Student: The target is a YbaB/EbfC family DNA-binding protein from Actinocatenispora, and the site spans a strand and neighbouring helices.

Its sequence is: MPATTDHERAAGAPPREIDETWIEEAVTHYRQLERRRAELADRVAHADVTIRSGDGLVEIVVGADGAFHDVRIADAALRTLTARDLSRTVLGACQQARTAADWARQKLAEQEFGTEPFGPRG

The starting nanobody, numbered sequentially along its chain, is: QVQLVESGGGLVQAGGSLRLSCAASGSIFNIVPMGWYRQAPGKQRELVAAISSDGVTIYADSVKGRFTISRDNAKNTVYLQMNSLKPGDTAVYYCNLLGQDGNTFEIYWGQGTQVTVSS

Tutor: All structures and outcomes here are computed, with no experiment behind them. Each mutant is compared with the template, the best binder so far. Initially that is the starting design, which has no reliable pose.

Student: Does Phe105 to Lys, in CDR3, cost us any binding?

Tutor: Yes, predicted binding drops. Neither version docks convincingly, so contacts cannot explain why.

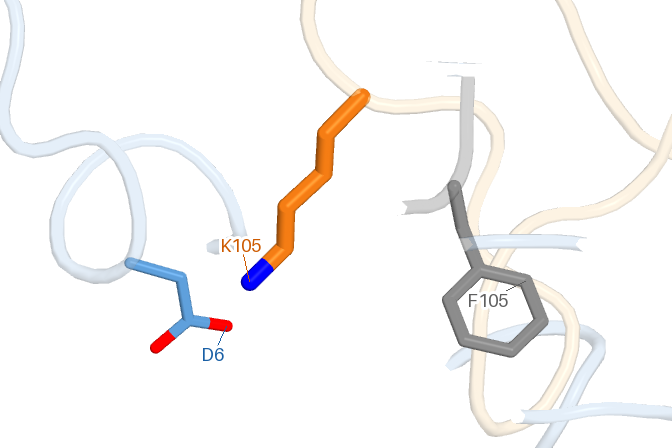
Phe105 to Lys is shown with target Asp6, with the old side chain gray, the new orange and the target's residues blue. In every panel, a dashed line is a polar contact in that particular model; the description keeps to bonds found in a majority of the models.

Student: Do Ile58 to Lys in CDR2 and Thr104 to Arg in CDR3 make a better binder?

Tutor: Yes, in the prediction, and this becomes the template. A credible pose appears, though neither residue's contacts explain it: Lys58 has no steady partner, and Arg104 only grazes target Asp48.

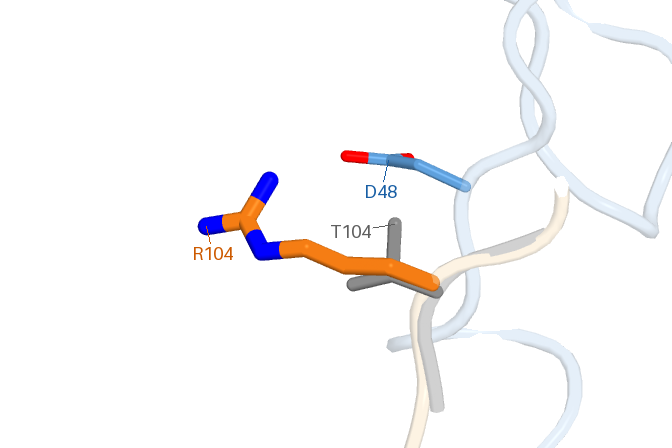
Thr104 to Arg is shown with target Asp48.

Student: Do Leu98 to Tyr and Phe105 to Leu, both in CDR3, weaken binding?

Tutor: Yes, predicted binding falls sharply. Leu98 rests against target Trp103 and Ala104. Phe105 nestles among target Ala47, Asp48, Val49, Ala104, Lys107 and Leu108, with backbone hydrogen bonds to Asp48 and Thr50. The mutant has no dependable pose, and either replacement could be responsible.

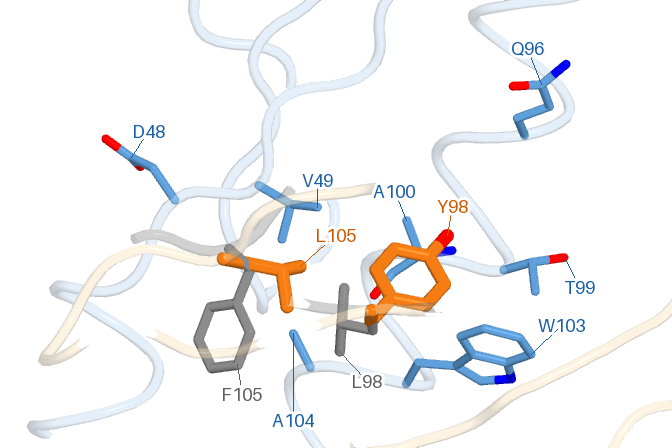
Leu98 to Tyr and Phe105 to Leu appear with target Val49, Trp103 and Ala104.

Student: Is there a cost to Pro33 to Ile in CDR1 with Gln100 to Thr in CDR3?

Tutor: Yes, a large predicted one. Pro33 lies against target Trp103, and Gln100 hydrogen-bonds to target Gln111. The mutant cannot be placed reliably; perhaps threonine falls short, or losing proline loosens CDR1.

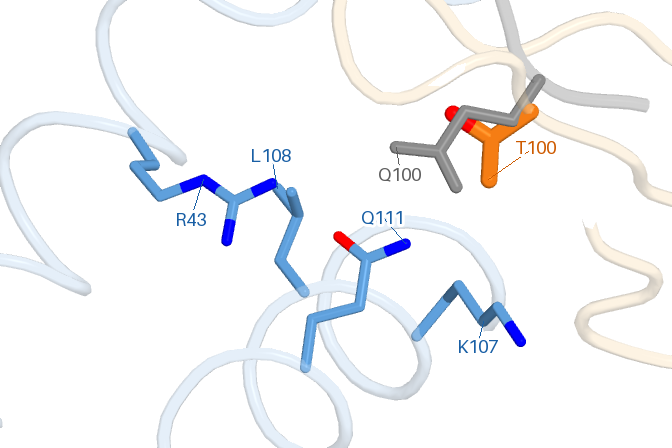
Gln100 to Thr appears with target Lys107, Leu108 and Gln111.

Student: Do Leu98 to Phe and Phe105 to Ser improve the binder?

Tutor: No, it is predicted to be far worse, with no settled pose. Serine probably leaves the ring's space between target strand and helix empty, while Phe98 may crowd target Trp103.

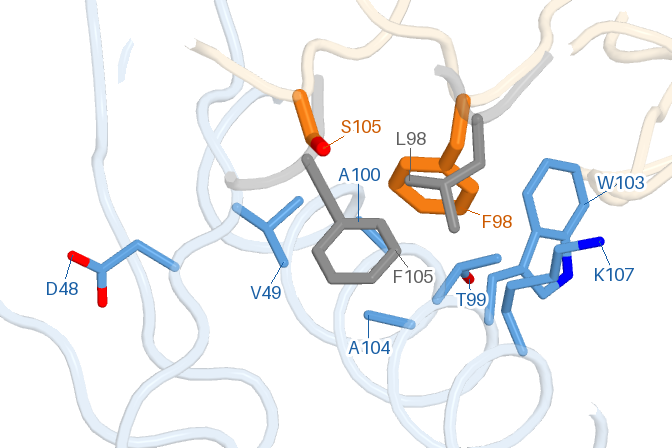
Leu98 to Phe and Phe105 to Ser appear with target Val49, Trp103 and Ala104.

Student: Does Phe105 to Ile alone weaken binding?

Tutor: Yes, greatly in the model, and the pose becomes uncertain. Isoleucine is hydrophobic too, so the patch around target Val49 and Leu108 seems to need the ring's reach and flat shape.

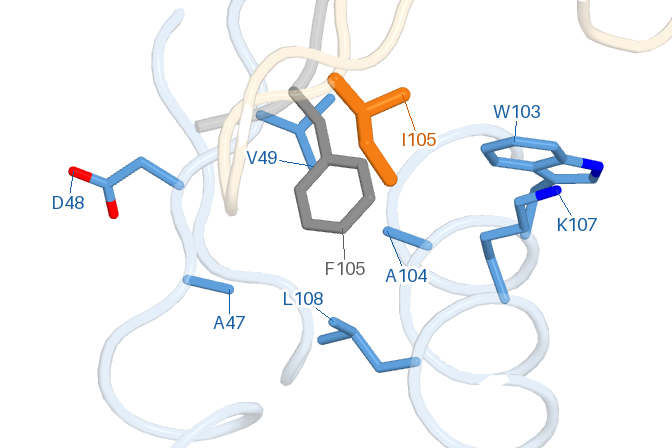
Phe105 to Ile is shown with target Ala47, Val49, Ala104 and Leu108.

Student: Does Arg104 to Pro cost us anything?

Tutor: Yes, much predicted binding is lost, along with any clear pose. Arginine hardly meets target Asp48, so I suspect the backbone: proline could distort the stretch that pairs with the target strand.

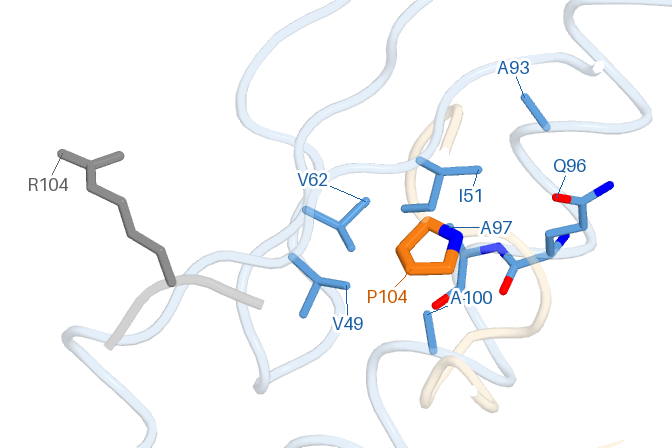
Arg104 to Pro, overlaid on the template's pose, appears with target Val49, Ile51 and Gln96.

Student: Do Ala50 to Phe in CDR2 and Leu97 to Phe in CDR3 make a better binder?

Tutor: No, predicted binding is about the same, so the template stays. Phe50 keeps alanine's contact with target Trp103 and adds target Thr99, while Phe97 finds no steady partner. Binder Met34 gains packing, but binder Ile31, Pro33 and Leu98 lose contacts, perhaps cancelling the gains.

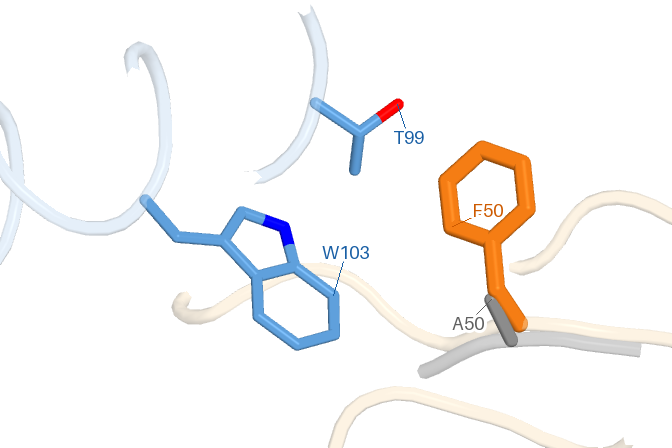
Ala50 to Phe is shown with target Thr99 and Trp103.

Student: Does Met34 to Phe, in CDR1, weaken binding?

Tutor: No, modelled binding looks unaffected. Either side chain only brushes target Trp103, and binder Ser52 loses its hydrogen bond to target Gln106 without evident cost. Met34 stays.

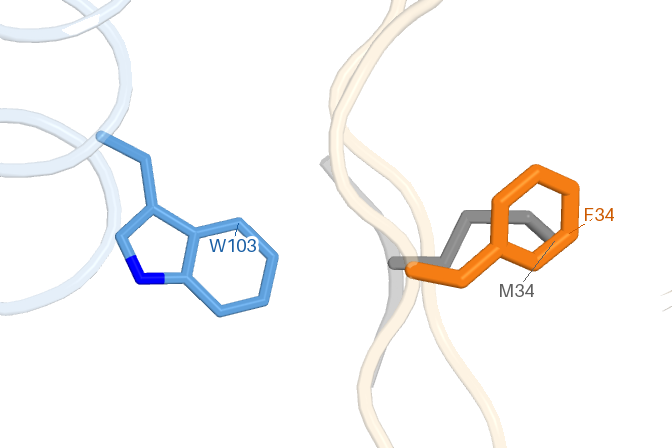
Met34 to Phe is shown with target Trp103.

Student: Does Gly35 to Glu, next door, cost anything?

Tutor: No, predicted binding holds, and the template is unchanged. Glycine scarcely reaches target Trp103, whereas glutamate packs against it and hydrogen-bonds to it. The price of burying a charge, or the same lost Ser52 bond, may offset that.

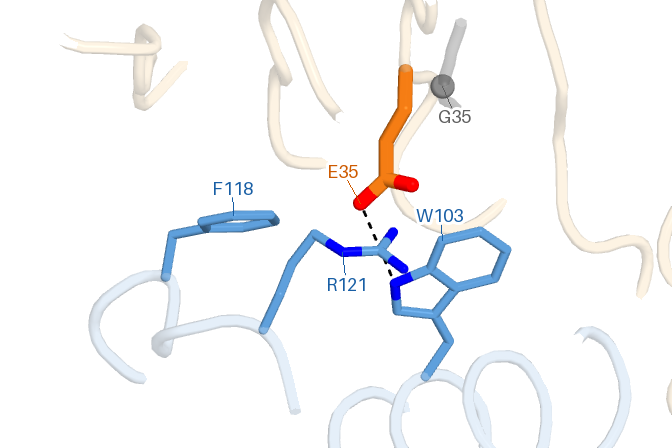
Gly35 to Glu appears with target Trp103, Phe118 and Arg121.

Student: Do Glu106 to Asn and Ile107 to Pro, in CDR3, improve the binder?

Tutor: No, it is predicted to be worse, with an uncertain pose. Glu106 forms a salt bridge with target Arg52, while Ile107 pairs backbones with target Thr50 and touches target Ala100 and Trp103. Asparagine lacks the charge and proline the backbone NH, so both may contribute.

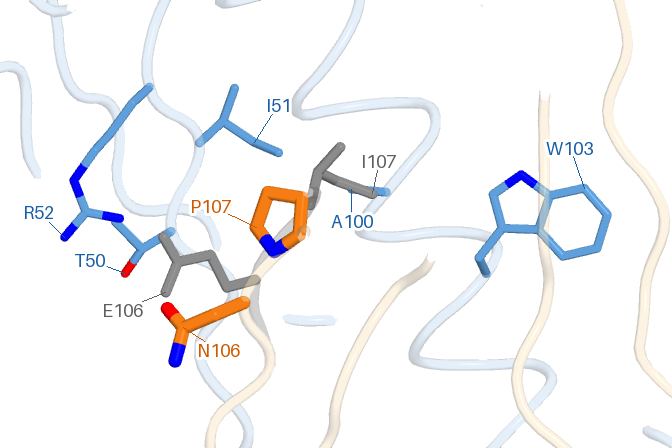
Glu106 to Asn and Ile107 to Pro appear with target Thr50, Arg52 and Trp103.

Student: Do Asp54 to Asn, in CDR2, and Phe105 to Tyr weaken binding?

Tutor: Yes, severely in the prediction, leaving no trustworthy pose. Asparagine should ease repulsion from target Glu110, so suspicion falls on tyrosine's hydroxyl entering a largely nonpolar space, though the pair prevents a firm verdict.

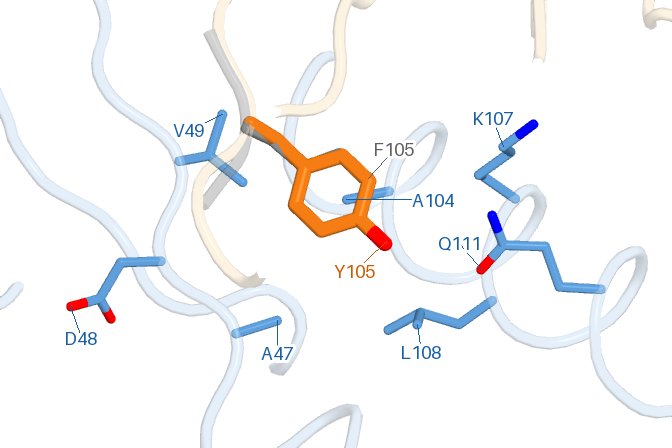
Phe105 to Tyr appears with target Ala47, Val49, Ala104 and Leu108.

Student: Does Ile107 to Thr cost us binding?

Tutor: No, it brings a large predicted gain and becomes the template. Threonine keeps the backbone bond to target Thr50, but trades target Ala100 and Trp103 for packing on target Ile51 and a hydrogen bond to the target's Arg52 backbone. A small polar side chain apparently suits this strand edge. Elsewhere, binder Val32 and Tyr37 gain packing, while some CDR1 and CDR2 hydrogen bonds disappear.

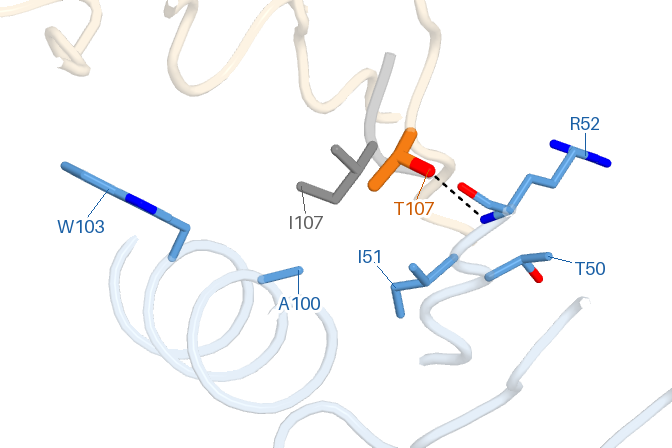
Ile107 to Thr is shown with target Thr50, Ile51 and Arg52.

Student: Do Pro33 to Ile and Thr107 to Pro make a better binder?

Tutor: No, a far worse one by prediction. Ile33 still meets target Trp103, and Pro107 target Ile51, but position 107 loses its hydrogen bonds to the strand, as does binder Trp109. That plausibly explains the drop, although Ile33 may share responsibility.

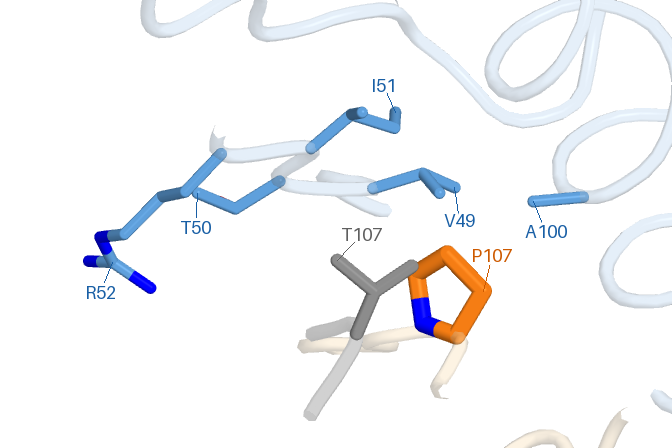
Thr107 to Pro appears with target Thr50, Ile51, Arg52 and Ala100.

Student: Do Arg104 to Pro and Phe105 to Val weaken binding?

Tutor: Yes, computed binding falls steeply and the pose is unresolved. Pro104 is already harmful alone, and valine probably cannot span target Val49 and Leu108 as the ring does.

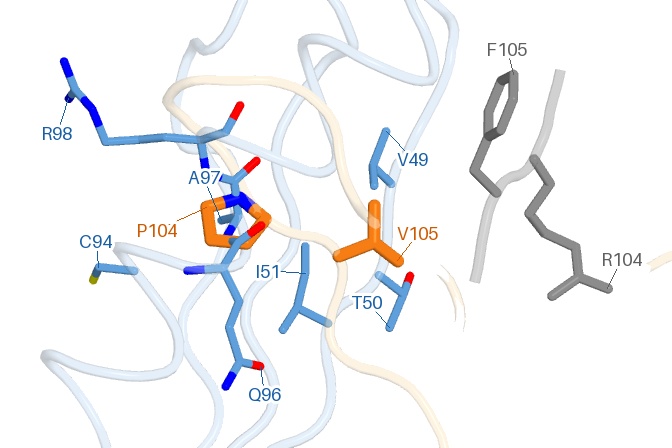
Arg104 to Pro and Phe105 to Val, overlaid on the template's pose, appear with target Val49, Thr50 and Ile51.

Student: Do Ser53 to Asp and Asp54 to Ser, in CDR2, improve the binder?

Tutor: Yes, predicted binding improves, and both join the template. Ser53 only skims target Lys107, whereas Asp53 forms a salt bridge with it. Ser54 hydrogen-bonds to target Glu110, where Asp54 presents a like charge. The acid seems better placed, though it remains near Glu110.

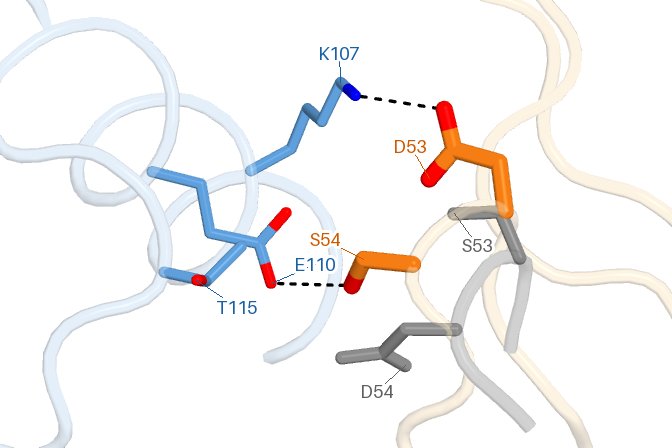
Ser53 to Asp and Asp54 to Ser appear with target Lys107 and Glu110.

Student: Do Val32 to Trp and Pro33 to Phe, in CDR1, cost anything?

Tutor: Yes, a great deal of predicted binding. They retain contact with target Lys107 and Trp103 respectively, and Trp32 adds target Ala104 and Leu108. But binder Ser52, Gln100 and Asn103 lose contacts, suggesting that the bulk displaces neighbouring loops.

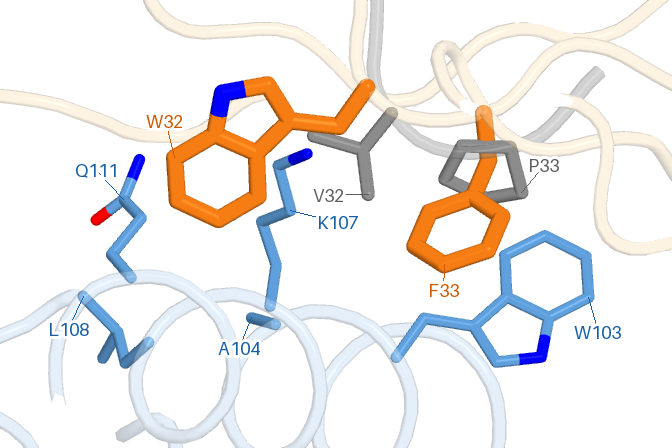
Val32 to Trp and Pro33 to Phe appear with target Trp103, Lys107 and Leu108.

Student: Which design is best overall?

Tutor: The one carrying Asp53, Ser54, Lys58, Arg104 and Thr107. It is predicted to bind far better than the start, with a confidently modelled interface.

Its sequence is: QVQLVESGGGLVQAGGSLRLSCAASGSIFNIVPMGWYRQAPGKQRELVAAISDSGVTKYADSVKGRFTISRDNAKNTVYLQMNSLKPGDTAVYYCNLLGQDGNRFETYWGQGTQVTVSS

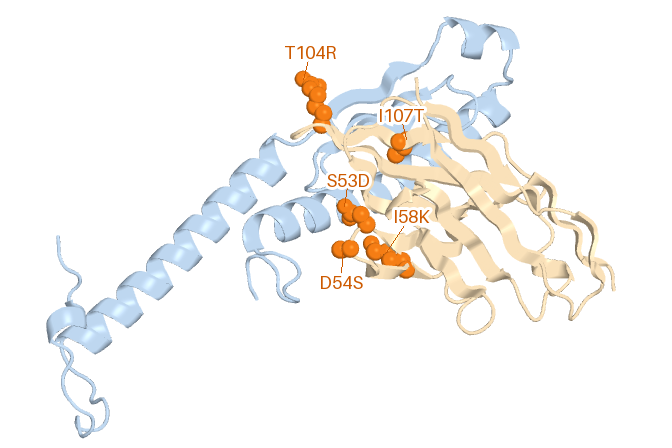
The final complex shows the target pale blue, the binder pale orange and the changed side chains as orange spheres.

Student: So what does this target want from a binder?

Tutor: The predictions favor a CDR3 that pairs its backbone with the target strand, with phenylalanine at 105 between strand and helix, an acid at 106 facing target Arg52, and threonine at 107 hydrogen-bonding to the strand. Along the helix, they favor compact binder residues Val32, Pro33 and Leu98, with Gln100 reaching target Gln111, an acid at 53 for target Lys107 and a neutral hydrogen-bond donor at 54 for target Glu110.

They disfavor replacing binder Phe105 or putting proline at 104. Proline at 107 and large rings at 32, 33 or 98 also look best avoided, though that evidence comes only from paired replacements.